A surface that mixes charged side chains with small nonpolar patches poses a double problem: a binder must cover the hydrocarbon while finding partners for the polar groups it takes out of water. The antibiotic biosynthesis monooxygenase of Mycobacterium offers such a site, spread over helices and loops, and the binder here is an antibody Fv. All structures and binding outcomes below are predictions, with no experimental affinity data behind them.

Target: MTVTVTLELRFKPEEVAAGRELMGRTLEVTRAFEGNVRTYTLVDADDEAHWLIYEIWESVEADDAYRAFRAGEGKVTQLPPLLAAPPVKTRYVDSDI

Starting antibody: VH: QVQLQQSDAELVKPGASVKISCKASGYTFIYVFMHWVKQKPEQGLEWIGYILAAKDKAKYNEKFKGKATLTADKSSSTAYMQLNSLTSEDSAVYFCKMDDGEYWGQGTTLTVSS VL: DIVMTQSQKFMSTSLGNRVSVTCKASQNVYKSLAWFQQKPGQSPKTLIYSASYRYSGVPDRFTGSGSGTDFTLTINNVQSEDLAEYFCQQSLNLPTTFGGGTKLEIK

The two are predicted to dock like this:
């Protein structure tokens, strides 16, 4: 059963260019990770520093494995210095409505 | 522990090709970009390109397109760089380097001599 | 391409001193700058990422500072094992580019 994950990022305004470069490489790994169905990079139309990463995973287990990777050896150590606030991750399941 | 072990030094003639290897261990090889860097004493350091083995996707410095070809073998956790049509200008030390990390390979010295 | 300039090619100091290695980018690279150390006959080792963050195991006497175009690596309380060449590298744009290096000698 697929799951949808959103990752909300708030960059420091002066770091958006660095954020784009870093996230470009980071998300290529995400899209290649086993169980990633699709990943979209969305930028707030009114705030170029406010992003939403929209991820679709084949299963909860696939998402859990990816998060474990990013918590360990796959940690993106260059990302926190670019952010104005901690990332916000939310996991969704499909609704019958 | 992370290790990047490169192949031995090469002495080759102009016009030949060479394939330098970089065997990775201590991390999940396919999910980390591997960079290649050329070092010459007088010209400093130059980035050649990188490869992501999970996607078999390479990107090159325009200066090295046609000179270098980057490949990877997932099963052996080994990245490769082939250099073609060698000239004395290709004599250098070549490093592999994992992306977003402190670790570099030990370097491979290439000497192109007539 | 972004040109990285280290205007000091050589520096001499004594044990216990403070030294500063400078690096200038030809355009704004924000904080997308790393410092690495290459000891004679050894492979390089990256010390600093994102201008000012140390990798694990790097002594806290190494500090990075700056943003935009002007960056500094400061080595406090210089030790004998700090004999090396130090390079900056920008990773904002491809091709990623390197400074020419600064060789530190210890008297």
């Amino acid at each position: 059963m697929t799951v949808t994950v959103t990752l909300e990022l708030r960059f420091k305004p002066e770091e958006v260019a660095a954020g784009r470069e870093l996230m470009g490489r980071t998300l290529e790994v995400t899209r290649a990770f086993e169980g990633n169905v699709r990943t979209y990079t969305l930028v707030d139309a009114d705030d170029e520093a406010h992003w939403l990463i929209y991820e679709i995973w084949e299963s909860v287990e696939a998402d859990d494995a990816y998060r474990a990777f990013r918590a360990g050896e796959g940690k993106v150590t260059q990302l926190p210095p670019l952010l104005a606030a901690p990332p916000v991750k939310t996991r969704y399941v499909d609704s019958d409505i | 522990q992370v290790q990047l072990q490169q192949s031995d030094a090469e002495l080759v003639k102009p016009g030949a090709s060479v394939k330098i290897s970089c065997k990775a261990s201590g991390y999940t090889f396919i999910y980390v970009f591997m960079h290649w860097v050329k070092q010459k004493p007088e010209q400093g350091l130059e980035w050649i390109g990188y490869i992501l083995a999970a996607k078999d996707k390479a990107k090159y410095n325009e200066k090295f397109k046609g000179k270098a070809t980057l490949t990877a073998d997932k099963s052996s956790s080994t990245a490769y760089m082939q250099l073609n049509s060698l000239t004395s200008e290709d004599s250098a030390v070549y490093f592999c380097k994992m992306d977003d990390g402190e670790y570099w390979g030990q370097g491979t010295t290439l000497t192109v001599s007539s | 391409d972004i040109v990285m300039t280290q205007s000091q090619k050589f520096m001499s100091t004594s044990l216990g001193n403070r030294v500063s290695v400078t690096c200038k980018a030809s355009q704004n690279v924000y904080k997308s700058l790393a410092w690495f150390q290459q000891k004679p006959g050894q492979s390089p080792k990256t010390l600093i990422y994102s201008a000012s963050y140390r990798y694990s195991g790097v002594p806290d006497r190494f500090t990075g500072s700056g943003s935009g175009t002007d960056f500094t690596l400061t080595i406090n309380n210089v030790q004998s094992e700090d004999l090396a060449e130090y390079f900056c590298q920008q990773s904002l744009n491809l091709p990623t580019t390197f400074g020419g290096g600064t060789k530190l000698e210890i008297k």

Numbering runs sequentially along each chain. Antibody residues are labelled heavy or light, and all others belong to the target. Each variant is compared with the parent, the best design so far.

## Heavy Y31L + light Y49L

Heavy Tyr31, in CDR-H1, rests against Val29, Phe33 and Phe69 and hydrogen-bonds to the Glu34 backbone. Light Tyr49, in the framework, lies on Thr77 and Gln78. Predicted binding gets far worse, and the parent stays. The variant cannot be placed reliably, so its contacts are unknown. Either lost ring could be responsible.

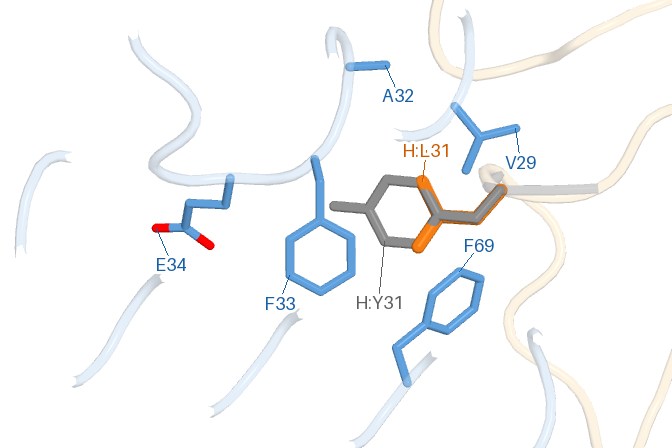
Heavy Y31L near Val29, Phe33, Glu34 and Phe69, with the old side chain gray, the new one orange and target residues blue. Here and below, any dashes link polar atoms that lie close in one sampled model; the description keeps to bonds found in a majority of the models.

## Light K31S + L92F

Light Lys31, in CDR-L1, sits near the like-charged Lys12, while light Leu92, in CDR-L3, covers Ala17 and Ala18. The modelled grip tightens, and this variant becomes the parent. Light Ser31 hydrogen-bonds to Glu15, and light Phe92 extends its reach to Glu21. Relief of repulsion and broader coverage may both contribute.

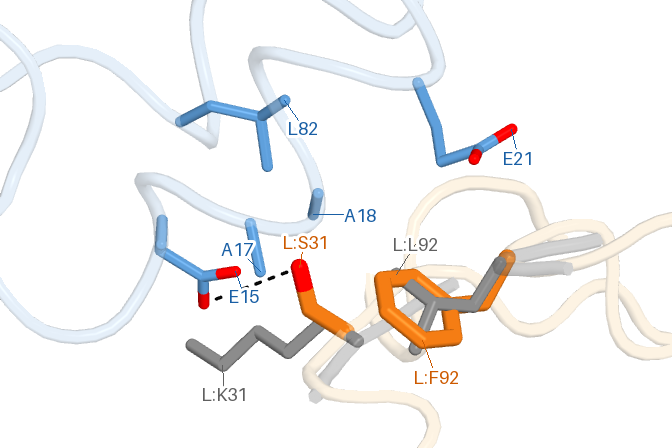
Light K31S + L92F beside Glu15, Ala17, Ala18 and Glu21.

## Heavy V32H + F33L

In CDR-H1, heavy Val32 has no lasting target contact, and heavy Phe33 spans Arg25, Glu28 and Val29. The pair is a predicted gain and is carried forward. Heavy His32 meets Phe69 and Glu73, hydrogen-bonding to the latter, while heavy Leu33 retains only Arg25. Heavy Tyr50 gains a hydrogen bond to Glu28, and heavy Asp100 a salt bridge to Arg25. Histidine, both aromatic and polar, plausibly suits its mixed surroundings, though the swaps share the credit.

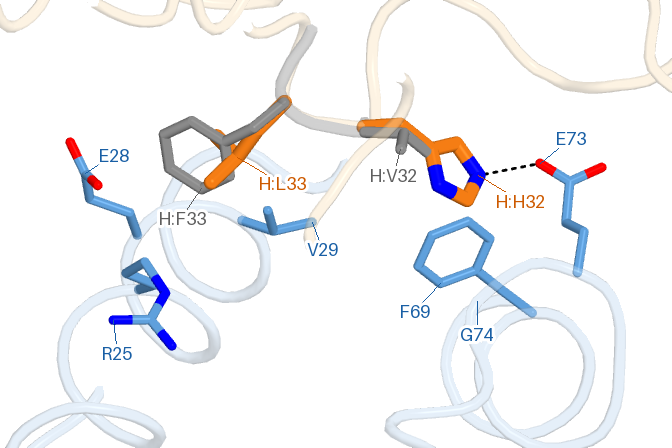
Heavy V32H + F33L with Arg25, Glu28, Val29, Phe69 and Glu73.

## Heavy Y31L + light S31N

Heavy Tyr31 now touches Phe33 and Phe69, still bonded to the Glu34 backbone, and light Ser31 bonds to Glu15. These swaps seem to hurt computed binding badly and are dropped. Light Asn31 preserves the Glu15 bond. Heavy Leu31 reaches both phenylalanines but offers neither a ring nor a hydroxyl, making it the likelier culprit.

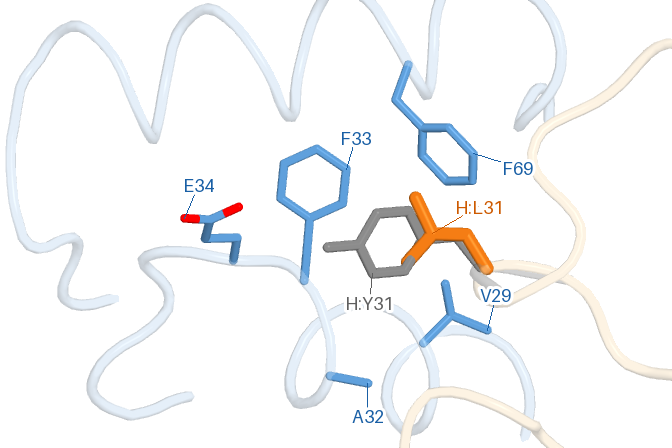
Heavy Y31L among Val29, Ala32, Phe33, Glu34 and Phe69.

## Light Y49N + F92V

Light Tyr49 lies along Thr77 and Gln78, and light Phe92 over Ala17 and Ala18. The predicted association seems to hold, so the parent stays. Light Asn49 hydrogen-bonds to Thr77 and still touches Gln78, while light Val92 keeps only Ala17. Heavy Asp99 replaces heavy Asp100 as the partner of Arg25. New polar contacts may offset the smaller footprint.

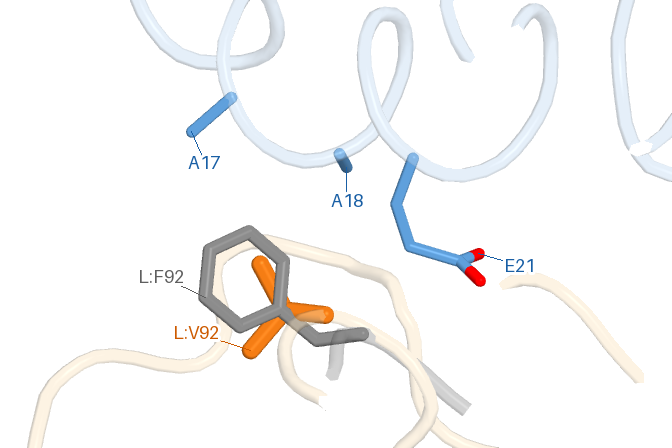
Light F92V facing Ala17, Ala18 and Glu21.

## Light F92Y + T96I

In CDR-L3, light Phe92 covers Ala17 and Ala18, whereas light Thr96 makes no regular target contact. Predicted binding stays about where it was, and neither swap is kept. Light Tyr92 covers the same alanines, and light Ile96 remains unengaged. The added hydroxyl finds no target partner and apparently contributes little.

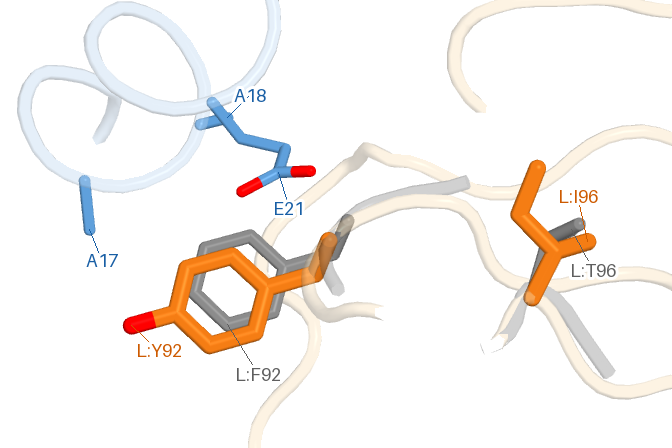
Light F92Y next to Ala17, Ala18 and Glu21.

## Heavy Y31W + L52V

Heavy Tyr31 joins Phe33, Phe69 and the Glu34 backbone, while heavy Leu52, in CDR-H2, rests on Glu28 and Val29. The modelled grip loosens sharply, and the parent stands. Heavy Trp31 spreads over Ala32, Phe33, Glu34 and Phe69 but lacks the backbone bond. The shorter heavy Val52 loses Val29. A larger ring apparently cannot make up for these losses, and may itself fit poorly.

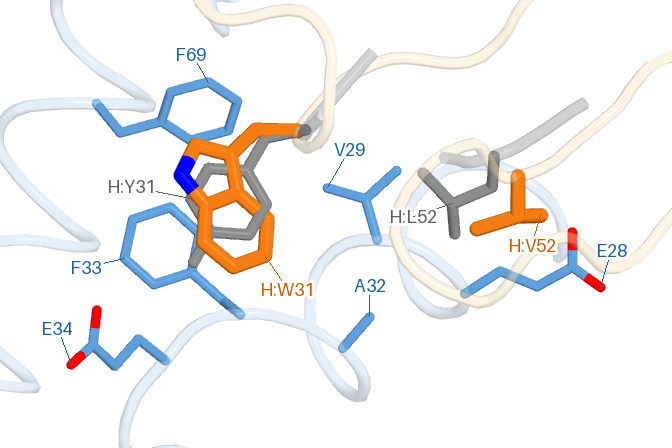
Heavy Y31W + L52V against Glu28, Val29, Phe33, Glu34 and Phe69.

## Heavy L52Y + light Y53L

Heavy Leu52 contacts Glu28 and Val29, and light Tyr53, in CDR-L2, leans on Pro81. This combination is a large predicted loss and is discarded. Yet heavy Tyr52 adds Ala32 and a hydrogen bond to the Val29 backbone, and light Leu53 still meets Pro81. Elsewhere, heavy Leu33 leaves Arg25 and light Tyr55 loses its bond to Gln78. The contacts do not readily explain so large a drop.

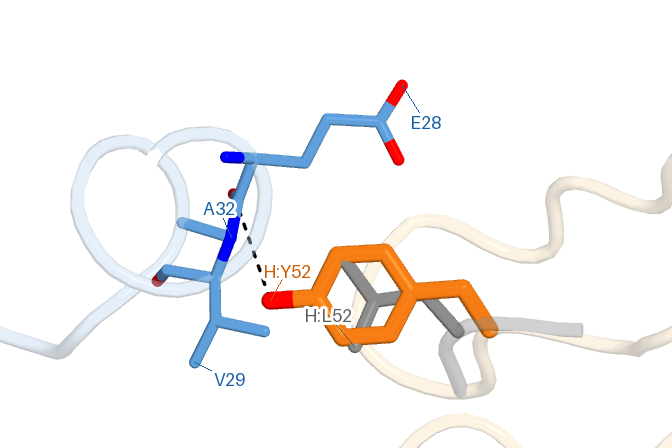
Heavy L52Y alongside Glu28, Val29 and Ala32.

## Heavy Y31F + L33W

Heavy Tyr31 touches Phe33 and Phe69 and bonds to Glu34, while heavy Leu33 contacts Arg25. The swaps look neutral for computed binding, leaving the parent in place. Heavy Phe31 gives up the hydrogen bond but adds Val29. Heavy Trp33 lies against Arg25 and Glu28 and hydrogen-bonds to the Arg25 backbone, perhaps compensating for the missing hydroxyl.

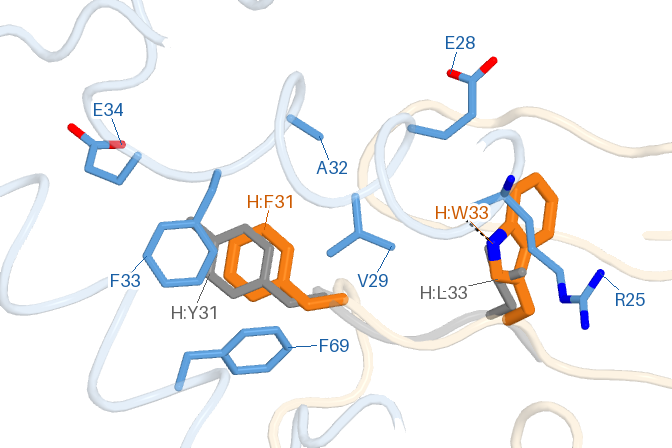
Heavy Y31F + L33W with Arg25, Glu28, Val29, Phe33 and Phe69.

## Heavy Y50F + D100L

Heavy Tyr50, in CDR-H2, touches Arg25 and hydrogen-bonds to Glu28. Heavy Asp100, in CDR-H3, pairs with Arg25 and bonds through its backbone to Gln78. The predicted association deteriorates, and the variant is set aside. Heavy Phe50 disengages, and heavy Leu100 meets only Gly74. Although heavy Asp99 takes over Arg25, trading polar partners for hydrocarbon probably suits this charged patch poorly.

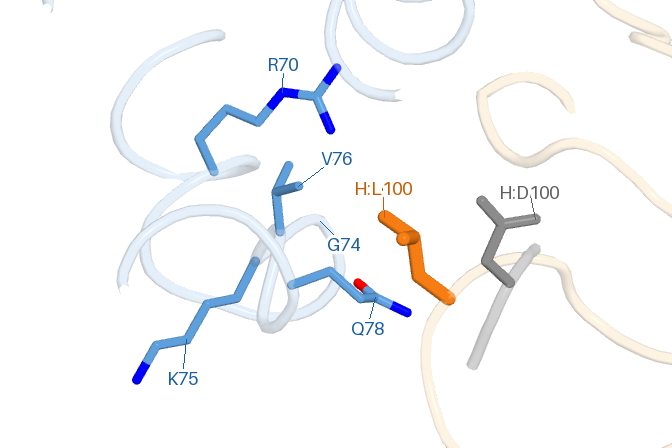
Heavy D100L near Arg70, Gly74, Lys75, Val76 and Gln78, with the old binder laid onto the new pose.

## Heavy T28S + K57T

Heavy Thr28, in CDR-H1, hydrogen-bonds to Glu73 through backbone and side chain. Heavy Lys57, in CDR-H2, only grazes Glu28. Binding is expected to stay much the same, and the parent is retained. Heavy Ser28 preserves the bonding, and heavy Thr57 remains marginal, suggesting that the threonine methyl at heavy 28 is dispensable.

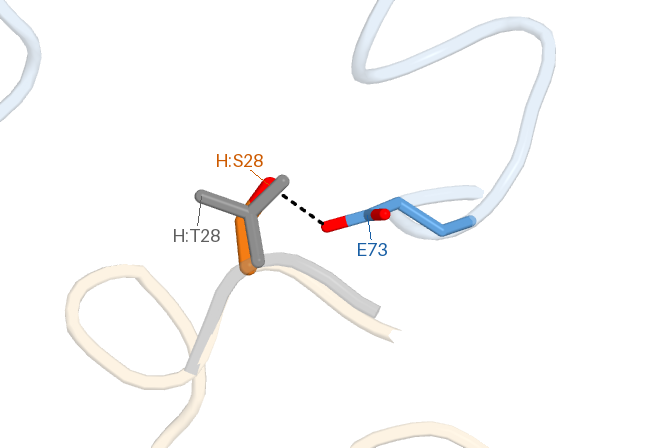
Heavy T28S beside Glu73.

## Heavy Y31F + light Y55M

Heavy Tyr31 bonds to the Glu34 backbone beside Phe33 and Phe69, and light Tyr55, in CDR-L2, bonds to Gln78. The modelled grip loosens, so the parent stays. Heavy Phe31 keeps the aromatic contacts without the bond, and light Met55 falls out of contact. Either missing hydroxyl could account for the decline.

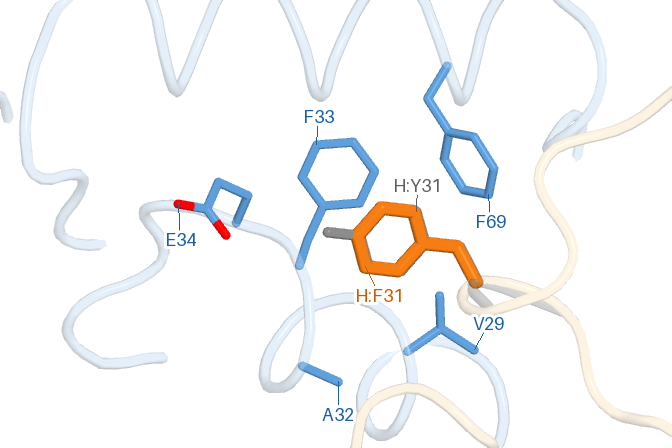
Heavy Y31F with Val29, Ala32, Phe33, Glu34 and Phe69.

## Heavy Y31F + light S32A

Heavy Tyr31 has the same partners as before, and light Ser32, in CDR-L1, just brushes Ala18. The pair counts as a predicted loss and is not kept. Heavy Phe31 again holds Phe33 and Phe69 without bonding to Glu34, and light Ala32 makes no lasting contact. Since the serine touches so little, suspicion falls mainly on the tyrosine's lost hydroxyl.

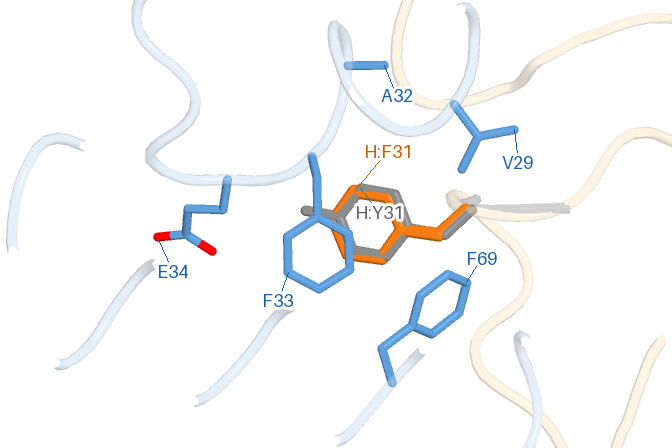
Heavy Y31F near Phe33, Glu34 and Phe69.

## Heavy Y50F + light Y30N

Heavy Tyr50 touches Arg25 and bonds to Glu28, while light Tyr30, in CDR-L1, covers Glu14 and Ala17. These swaps appear to hurt computed binding and are dropped. Heavy Phe50 keeps only Arg25. Light Asn30 bonds to Glu15 and the Glu14 backbone, but leaves Ala17, and light Ser31 loses Glu15. The new bonds probably fail to repay the lost ring and the missing link to Glu28.

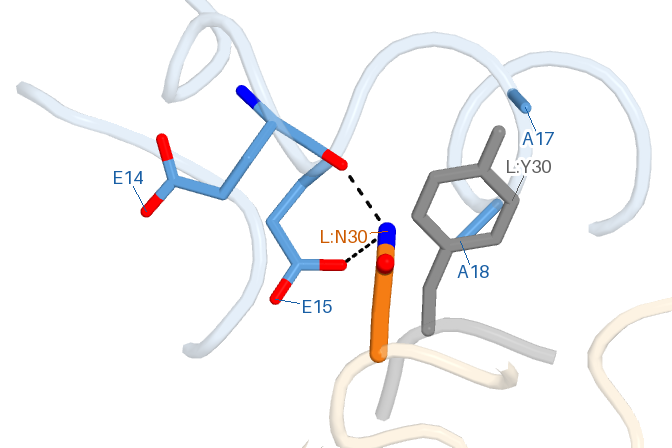
Light Y30N with Glu14, Glu15, Ala17 and Ala18.

## Light S32L + N93L

Light Ser32 skims Ala18, and light Asn93, in CDR-L3, scarcely reaches Glu21. The predicted association improves, and this variant becomes the parent. Light Leu32 settles against Ala18 and Gln78, and light Leu93 against Glu21. Light Ser91 gains hydrogen bonds to Arg25 and Gln78, while light Tyr55 and heavy Asp100 lose theirs to Gln78. The leucines likely fill loose space, since even glutamate and glutamine have hydrocarbon stems to lean on.

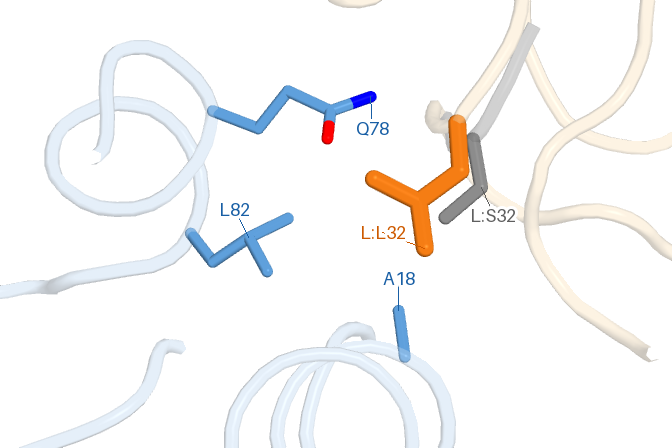
Light S32L among Ala18, Gln78 and Leu82.

## Heavy L33I + light L93Y

Heavy Leu33 now only grazes Val29, and light Leu93 rests on Glu21. Predicted binding gets far worse, and the parent stands. Heavy Ile33 makes glancing contact with Arg25, Glu28 and Val29, light Tyr93 loses hold of Glu21, and heavy Asp100 parts from Arg25. Altered side-chain shapes may disturb the fit, but neither swap can be blamed alone.

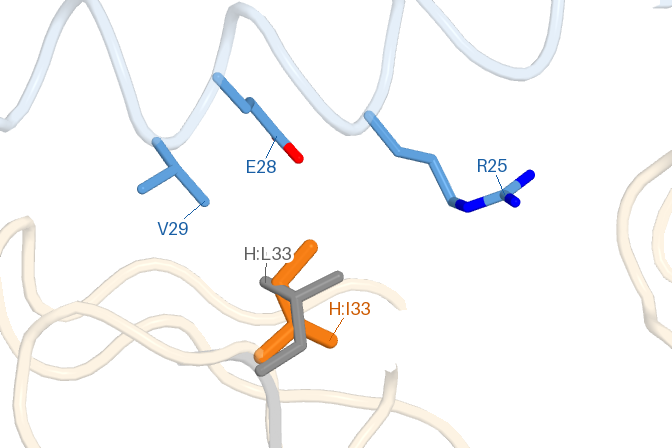
Heavy L33I facing Arg25, Glu28 and Val29.

## What the site asks of a binder

The best design combines heavy V32H + F33L with light K31S + S32L + L92F + N93L. It is predicted to bind far better than the start, with a confidently modelled interface.

Final antibody: VH: QVQLQQSDAELVKPGASVKISCKASGYTFIYHLMHWVKQKPEQGLEWIGYILAAKDKAKYNEKFKGKATLTADKSSSTAYMQLNSLTSEDSAVYFCKMDDGEYWGQGTTLTVSS VL: DIVMTQSQKFMSTSLGNRVSVTCKASQNVYSLLAWFQQKPGQSPKTLIYSASYRYSGVPDRFTGSGSGTDFTLTINNVQSEDLAEYFCQQSFLLPTTFGGGTKLEIK

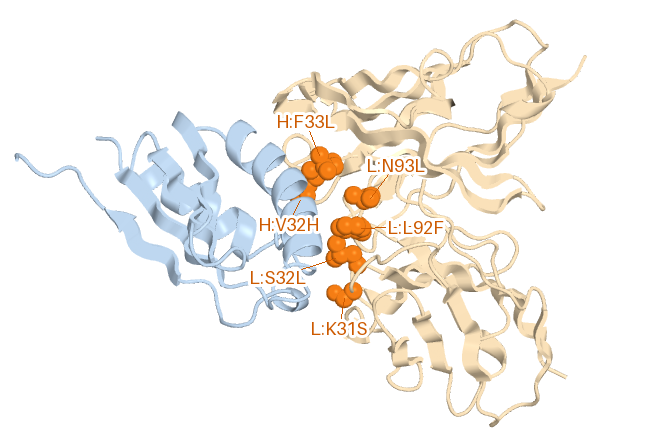
The whole final complex, with the target pale blue, the binder pale orange and side chains that differ from the start as orange spheres.

Because swaps come in pairs, single-position preferences are inferences. On the heavy chain, the predictions favor tyrosine at 31, whose ring meets Phe33 and Phe69 while it bonds to the Glu34 backbone. They also favor histidine at 32 and a small hydroxyl at 28 for Glu73, tyrosine at 50 for Glu28, leucine at 52 over Val29, and an aspartate in CDR-H3 for Arg25.

On the light chain, they favor rings at 30 and 53, against Ala17 and Pro81 respectively, a small neutral hydrogen-bond donor at 31, and leucines at 32 and 93. Position 92 is more tolerant, with phenylalanine, tyrosine or valine appearing in comparable designs.

The predictions argue against positive charge near Lys12, resizing heavy 52, and removing the hydroxyl at heavy 31 or 50 without compensation. They reward close nonpolar coverage that keeps key polar groups paired, rather than bulk or extra contacts alone.